Designing a nanobody against mycothiol acetyltransferase

Target, mycothiol acetyltransferase: MGREVVIRKATITDAEGKGYVHYHSWNETYTGLIDQEYLDSRSLKKCIESAKNYPQNTYVAIVDNKVIGFSCYLKARDEDLKDAGEINAIYILKDYYGLGIGKRLMDVCYNELSEYSMISLWVLKSNKHAIDFYEHLGFAKDGKEKEIKISEKTKLNEIRMVLDKFR

Starting nanobody: QVQLQESGGGLVQPGGSLRLSCAASGSSIRDYVVGWYRQAPGKQREPVAISDVGGETNYAEPVKGRFTISRDNAQNKVYLQMNSLKPEDTAVYYCWLYNQRLDDQSWGQGTQVTVSS

Backbone model:
């Protein structure tokens, strides 16, 4: 029996909860996948500050009055995608996996991106769990990869996945 | 880490105009939400204008119609055109870059804008 999960647009009052999820979910997901020095340079206070500074285009998942997940969407950043939206971020606290919350957070982004024929995302190549999740939702790798330097010592190898809404 | 350097602040009379510039180095701004924030003496820093990666812009109500954010991804610069300036626009203005997926946020050092007779 699951508790009631509320999915709604974020407001500035959700910033503390979003920052909490962002900080902890990154540590939960990327320990062992991203250089520990980079992970250690992050702080809860900075994650909350970022959430306060950019509350737009965000949905939150709430259980027992606590933000436990969020998703973010925007127009696709990649120049080779002419008519695409992008799911920029999706994070859920590990204790709330397996409850269908991820799909619900994706679904609200699909609705916000309904004007686009395609939805894209970038995911760390080594994040098998996330890739499997996106494949179950109908995303497919399109062959694009990129390397992103996030500090002088740390770089991320990401792959792009796409969902063509007219297939 | 992205480093940010603002310029273009100064003293201007009410009704005047200024154009702020923010030069980024260390990484391309193409992948970032870009923005301008301001902080008046004794107040919290507040958003002024934000431009997302796709070019959609958002403005604080007090500046709508008077301020315009723009970006030049090729020159790695962000701009804020400020018209019809008022004394209440007096503040330190900060350039801000953010990539939510990368959890990567950078602030400039700020540039003072003073609107006074």
């Amino acid at each position: 029996m699951g508790r009631e999960v509320v999915i709604r647009k974020a407001t500035i009052t959700d910033a503390e909860g979003k920052g909490y999820v962002h900080y902890h979910s990154w540590n939960e997901t990327y320990t062992g996948l991203i250089d520990q020095e980079y992970l250690d340079s992050r702080s809860l206070k900075k994650c909350i500050e970022s959430a306060k500074n950019y509350p737009q285009n965000t949905y939150v998942a709430i259980v027992d009055n606590k933000v436990i997940g969020f998703s973010c969407y925007l127009k696709a950043r990649d120049e080779d995608l002419k008519d695409a939206g992008e799911i920029n971020a999706i994070y859920i606290l590990k204790d709330y996996y397996g409850l269908g919350i991820g799909k619900r957070l994706m679904d609200v982004c699909y609705n916000e991106l309904s004007e686009y024929s395609m939805i894209s995302l970038w995911v760390l190549k080594s994040n098998k769990h996330a890739i499997d999740f996106y494949e179950h939702l109908g995303f497919a790798k399109d062959g694009k990869e990129k390397e992103i330097k996030i500090s002088e010592k740390t770089k991320l190898n990401e792959i792009r996945m796409v969902l063509d809404k007219f297939r | 880490q992205v480093q940010l350097q603002e310029s273009g602040g100064g003293l201007v009379q009410p009704g005047g105009s200024l154009r702020l510039s923010c030069a980024a180095s260390g990484s391309s701004i193409r992948d970032y939400v870009v923005g301008w924030y301001r902080q008046a003496p004794g107040k919290q820093r507040e958003p002024v204008a934000i431009s997302d990666v796709g070019g959609e812009t958002n403005y604080a109500e007090p500046v709508k119609g008077r301020f315009t954010i723009s970006r030049d991804n090729a020159q790695n610069k962000v701009y804020l055109q400020m018209n019809s300036l008022k004394p209440e626009d007096t503040a330190v203005y900060y350039c801000w870059l953010y990539n939510q997926r990368l959890d990567d946020q950078s602030w400039g050092q700020g540039t003072q804008v003073t609107v006074s007779s």

The site includes the target's helical residues Lys18, His22, Trp26, Ser50 and Asn53, strand residues Cys72, Asn88, Ile150 and Glu158, and loop residues Tyr54 and Arg77. The nanobody meets it mainly through its CDR3 loop. All structures and outcomes here are computed predictions, not laboratory measurements.

Numbering is sequential along each chain, not by an antibody scheme. Residues belong to the nanobody unless marked as the target's. Each round tests swaps on the reference, the best design so far, and only improvements carry forward.

1. What comes of swapping valine 53 to alanine, glutamine 100 to glutamate, arginine 101 to leucine and glutamine 105 to leucine? Result: The set is predicted to be harmful. No reliable pose emerges. In CDR3, leucines cannot reproduce Arg101's salt bridge to target Glu158 or Gln105's side-chain hydrogen bonds, which may contribute.

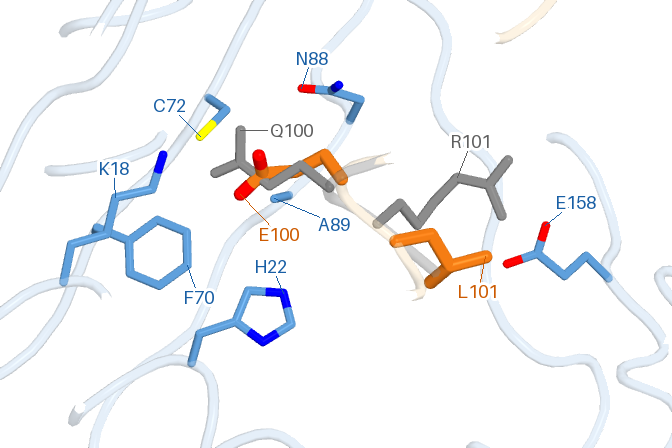
Glutamine 100 to glutamate and arginine 101 to leucine, with old side chains gray, new ones orange and target residues, including Lys18 and Glu158, blue. Only one of the repeated predictions is pictured each time, with dashes for its possible hydrogen bonds; a bond that most other predictions lack is treated as absent in the text.

2. How do tyrosine 98 to tryptophan and leucine 102 to phenylalanine fare? Result: The variant is predicted to bind more weakly. The original CDR3 residues rest against target Ser50 and Tyr54, and target Ile148 and Ile150, respectively. Larger rings may not fit, but the new pose is uncertain.

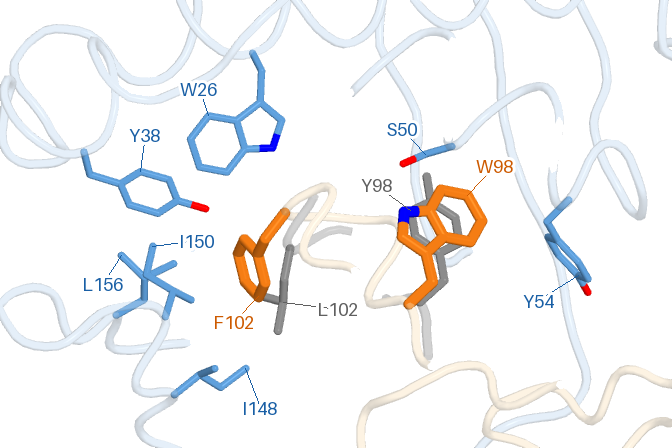
Tyrosine 98 to tryptophan and leucine 102 to phenylalanine, with target Tyr54 and Ile150.

3. What about aspartate 31 to arginine and aspartate 52 to asparagine? Result: The pair is predicted to be harmless but no improvement. Arg31 in CDR1 forms salt bridges with target Asp78 and Glu86, and Asn52 in CDR2 hydrogen-bonds to target Tyr54. Repulsion between Arg31 and target Lys146, and Gln100's lost bond to target His22, may offset these gains.

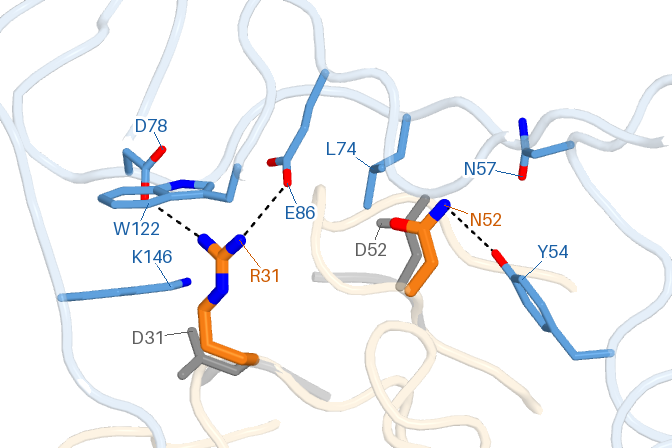
Aspartate 31 to arginine and aspartate 52 to asparagine, with target Tyr54, Asp78 and Glu86.

4. What follows from glycine 26 to tryptophan and glutamine 100 to glutamate? Result: This design is predicted to bind more tightly and becomes the reference. In CDR1, Trp26 reaches target Lys149 and Ser151, where glycine has no lasting contact. Glu100 turns a hydrogen bond with target Lys18 into a salt bridge. Added surface, charge pairing or both could be responsible.

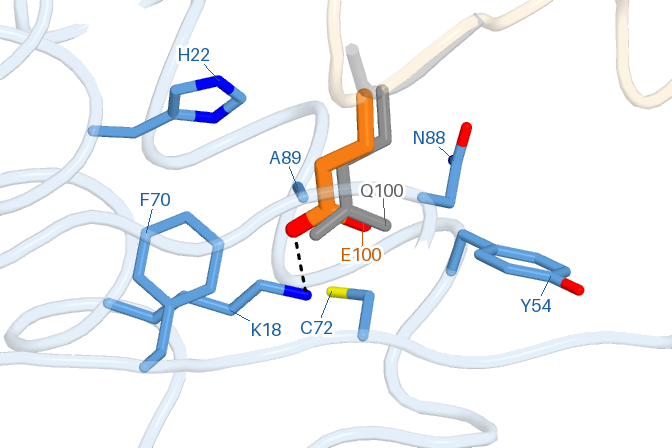
Glutamine 100 to glutamate, with target Lys18, Phe70 and Cys72.

5. How do serine 27 to tyrosine, aspartate 31 to glutamine, valine 53 to tyrosine and arginine 101 to asparagine combine? Result: They are predicted to be harmful. Position 27 loses its hydrogen bond to target Lys149's backbone. Salt bridges from position 31 to target Lys146 and from 101 to target Glu158 become hydrogen bonds, and Tyr53's added contacts apparently cannot compensate.

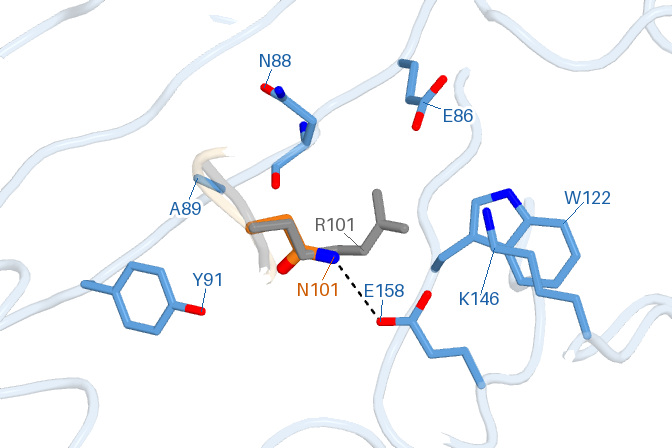
Arginine 101 to asparagine, with target Glu86, Asn88 and Glu158.

6. What happens with arginine 101 to leucine and glutamine 105 to glutamate? Result: The nanobody is predicted to bind more weakly. Leu101 gives up salt bridges to target Glu86 and Glu158, and Glu105 loses hydrogen bonds to target Glu49 and Ser50. The pose shifts, and Glu100's bridge to target Lys18 breaks.

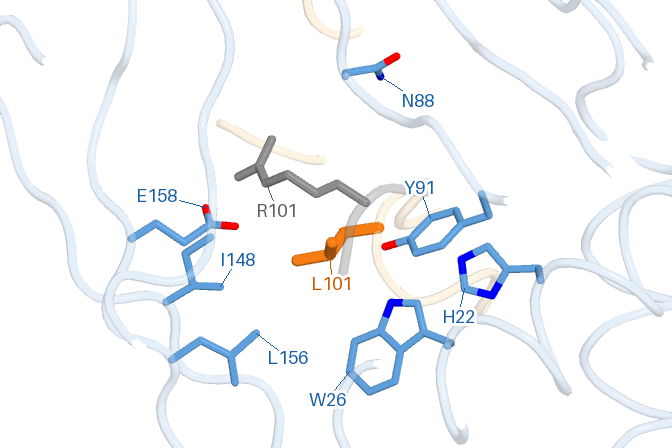
Arginine 101 to leucine, with target His22, Trp26 and Glu158.

7. What about tryptophan 26 to asparagine and glutamate 100 to serine? Result: These swaps are predicted to be very harmful. Packing against target Lys149 and Ser151 disappears, as does the salt bridge to target Lys18. This suggests that at least one matters, without separating them.

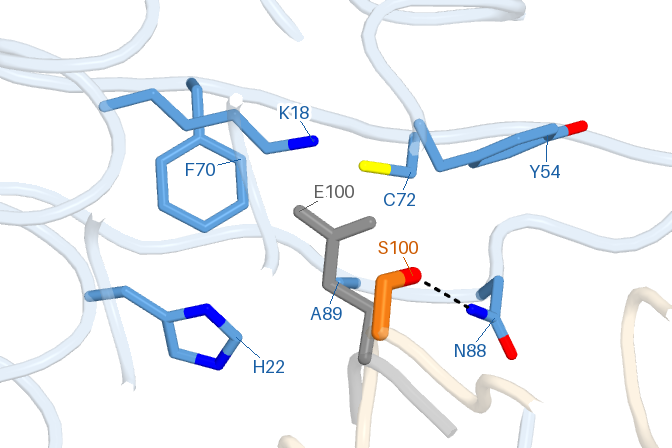
Glutamate 100 to serine, with target Lys18, His22 and Asn88.

8. What comes of tryptophan 26 to glycine, glutamate 100 to isoleucine, arginine 101 to tyrosine and glutamine 105 to leucine? Result: The variant is predicted to bind far more weakly. It cannot be placed reliably, perhaps because two paired CDR3 charges vanish along with the tryptophan's packing.

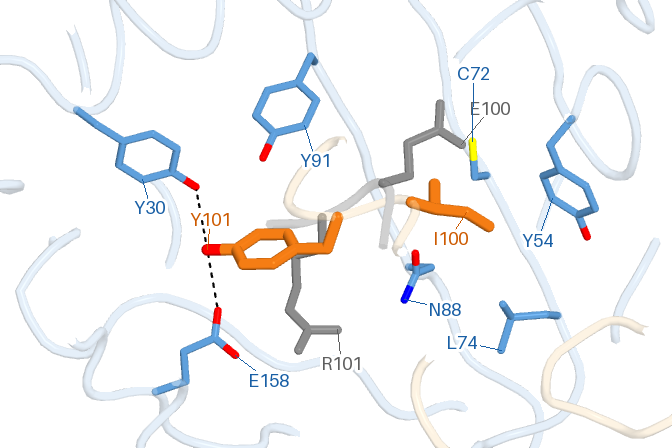
Glutamate 100 to isoleucine and arginine 101 to tyrosine, with target Cys72 and Glu158.

9. How do serine 27 to lysine, aspartate 31 to arginine, aspartate 52 to arginine and glycine 54 to phenylalanine fare? Result: Together they are predicted to be very harmful. The pose is unresolved. Added positive charge in CDR1 and CDR2 may suit target Arg77, Lys146 and Lys149 poorly.

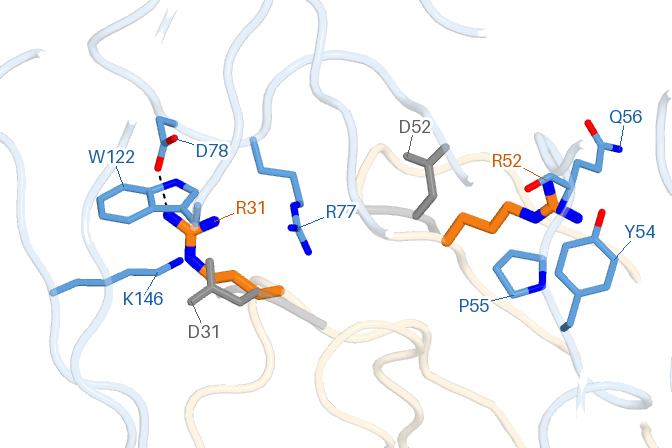
Aspartates 31 and 52 to arginine, with target Arg77 and Lys146.

10. What follows from tryptophan 26 to glycine, glutamate 100 to isoleucine, arginine 101 to tyrosine and leucine 102 to alanine? Result: Much weaker binding is predicted, with no dependable pose. Alanine shortens a side chain that touches target Ile148 and Ile150, though the swaps shared with round 8 may explain the loss.

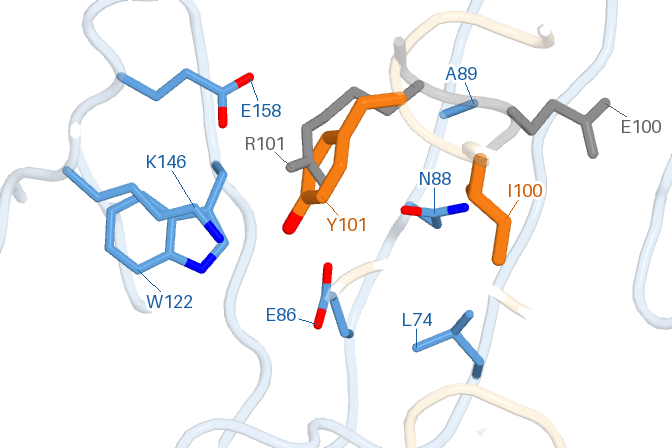
Glutamate 100 to isoleucine and arginine 101 to tyrosine, overlaid on the reference pose, with target Glu86 and Glu158.

11. What about valine 33 to asparagine, arginine 101 to threonine, aspartate 104 to tryptophan and glutamine 105 to leucine? Result: The set is predicted to be very harmful. It replaces the partners of target Tyr54, Glu158 and Glu49 and adds bulk at 104. Without a trustworthy pose, the cause stays open.

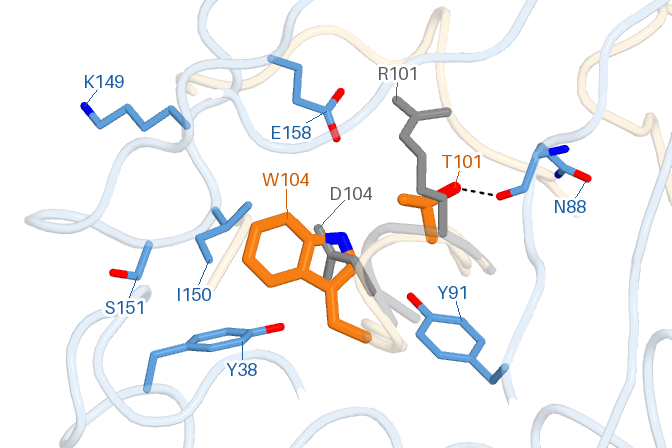
Arginine 101 to threonine and aspartate 104 to tryptophan, with target Tyr38, Ile150 and Glu158.

12. What happens with valine 33 to threonine and arginine 101 to leucine? Result: This design is predicted to bind far more weakly, and its placement is uncertain. Besides the loss of Arg101's salt bridges, a hydroxyl may be unwelcome where Val33 meets target Tyr54.

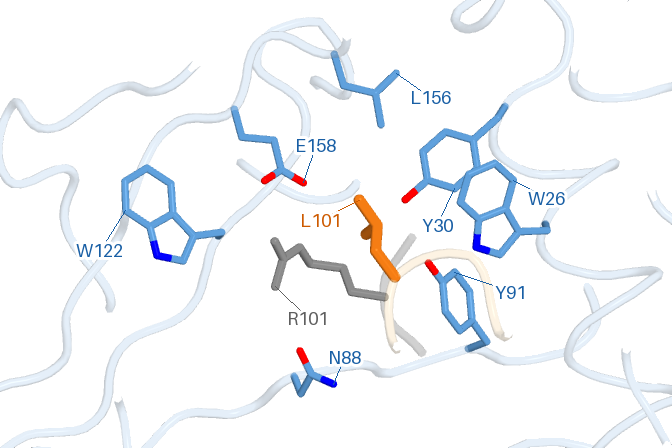
Arginine 101 to leucine, overlaid on the reference pose, with target Trp26 and Glu158.

13. How do glutamate 56 to threonine, arginine 101 to leucine, aspartate 103 to glycine and glutamine 105 to glutamate combine? Result: They are predicted to be helpful, giving a new reference. Gly103 trades a salt bridge with target Arg42 for backbone hydrogen bonds to target His22 and Ser50, while Leu101's backbone bonds to target His22 and Trp26. Only the swaps at 56 and 103 distinguish this design from round 6. Since Thr56 merely grazes target Lys75, glycine's flexibility is the likelier explanation.

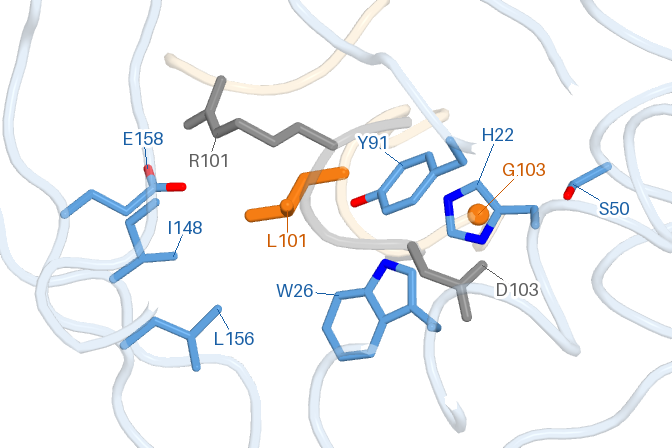
Arginine 101 to leucine and aspartate 103 to glycine, with target His22, Trp26 and Ser50.

14. What comes of valine 53 to proline and asparagine 58 to serine? Result: The variant is predicted to bind more tightly and becomes the reference. Pro53 lies against target Leu74 and Arg77 as valine does, and position 58 has no lasting contact either way. Proline might steady CDR2, but the contacts do not explain the gain.

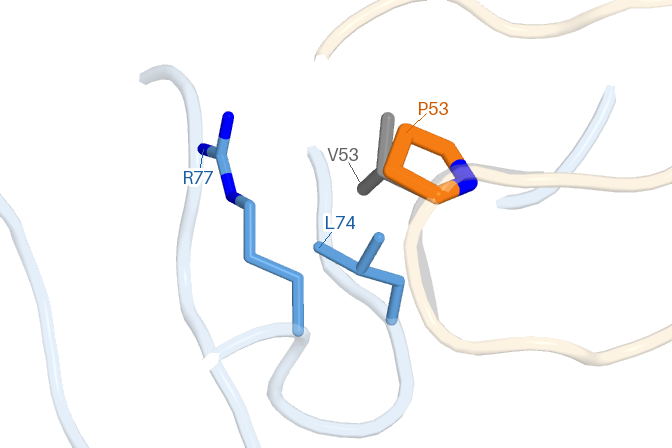
Valine 53 to proline, with target Leu74 and Arg77.

15. What about arginine 30 to lysine, isoleucine 50 to methionine, glycine 54 to serine and glutamate 100 to proline? Result: These swaps are predicted to be very harmful. Pro100, lacking both charge and a backbone NH, loses the bonds to target Lys18 and His22, a plausible cause. Position 30 also loses its hydrogen bond to target Arg77's backbone.

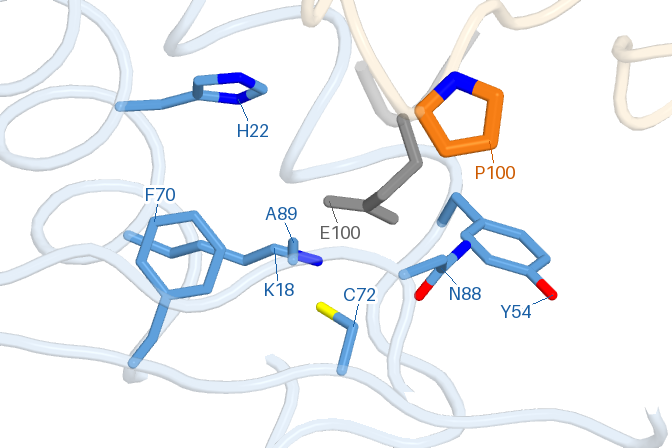
Glutamate 100 to proline, with target Lys18 and His22.

16. How do arginine 30 to serine and asparagine 99 to serine fare? Result: They are predicted to be harmless, and the reference stands. Position 99 has no steady contact. Ser30 loses the bond to target Arg77's backbone, perhaps offset by Asp31's regained salt bridge to target Lys146.

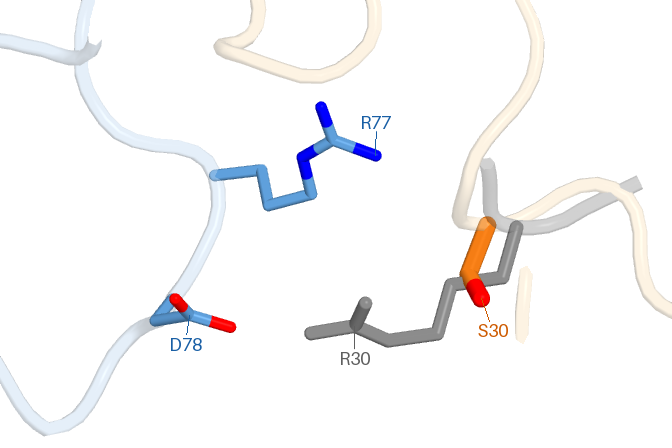
Arginine 30 to serine, with target Arg77 and Asp78.

17. What follows from proline 53 to tyrosine and glutamate 105 to asparagine? Result: The nanobody is predicted to bind far more weakly. Tyr53 still touches target Leu74 and Arg77, and Asn105 retains target Ser50 and Asn53. Asp31 loses packing against target Arg77, but the contacts hardly explain so large a drop.

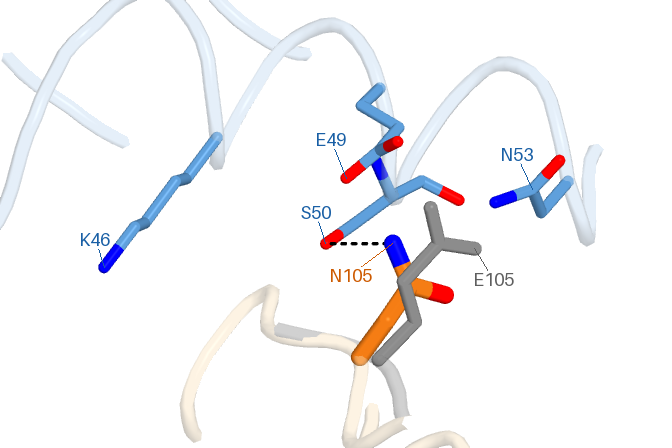
Glutamate 105 to asparagine, with target Glu49, Ser50 and Asn53.

18. What happens with glutamate 100 to phenylalanine and leucine 101 to phenylalanine? Result: The pair is predicted to be harmless, leaving the reference unchanged. Phe100 nestles against target Tyr54, Cys72 and Leu74, and Phe101 against target Trp26, Tyr30, Ile148, Ile150 and Leu156. This broader nonpolar contact may balance the lost salt bridge to target Lys18.

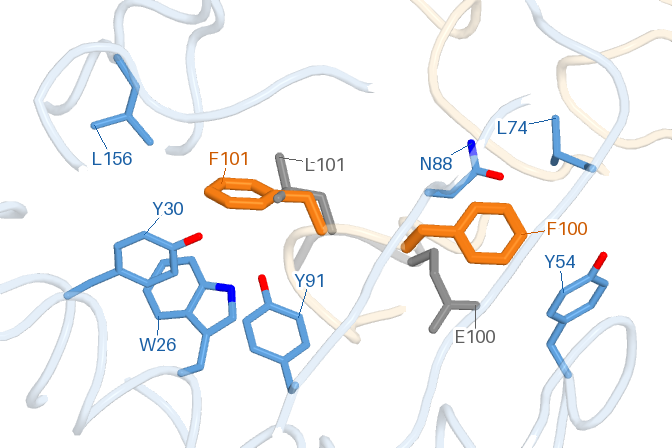
Glutamate 100 and leucine 101 to phenylalanine, with target Trp26, Tyr54 and Leu156.

The best design comes from round 14 and is predicted to bind far more tightly than the start. It carries Trp26, Pro53, Thr56, Ser58, Glu100, Leu101, Gly103 and Glu105.

Final nanobody: QVQLQESGGGLVQPGGSLRLSCAASWSSIRDYVVGWYRQAPGKQREPVAISDPGGTTSYAEPVKGRFTISRDNAQNKVYLQMNSLKPEDTAVYYCWLYNELLGDESWGQGTQVTVSS

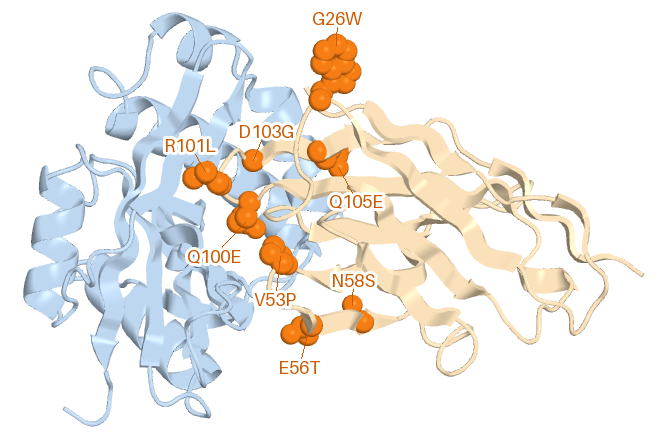
The final complex, with the target pale blue, the nanobody pale orange and side chains that differ from the start as orange spheres.

The predictions favor a CDR3 whose backbone at 100, 101 and 103 bonds to target His22, Trp26 and Ser50. Glutamate suits position 100, opposite target Lys18, although phenylalanines at 100 and 101 together do about as well. Leucine at 101 is favored only alongside Gly103 and Thr56. Nonpolar Leu102 covers target Trp26 and Ile150, and a polar side chain at 105 bonds to target Asn53. Val33, Ile50, Trp96 and Tyr98 give target Tyr54 hydrophobic surroundings, while compact Pro53 and acidic Asp31 meet target Arg77. Tryptophan at nanobody position 26 is also favored, though never tested alone.

The predictions argue against piling positive charge into CDR1 and CDR2 or enlarging 98 and 102 together. They also disfavor designs with polar residues at 33, tyrosine at 53, leucine at 105, or serine, isoleucine or proline at 100, though each of these warnings rests on swaps made in combination.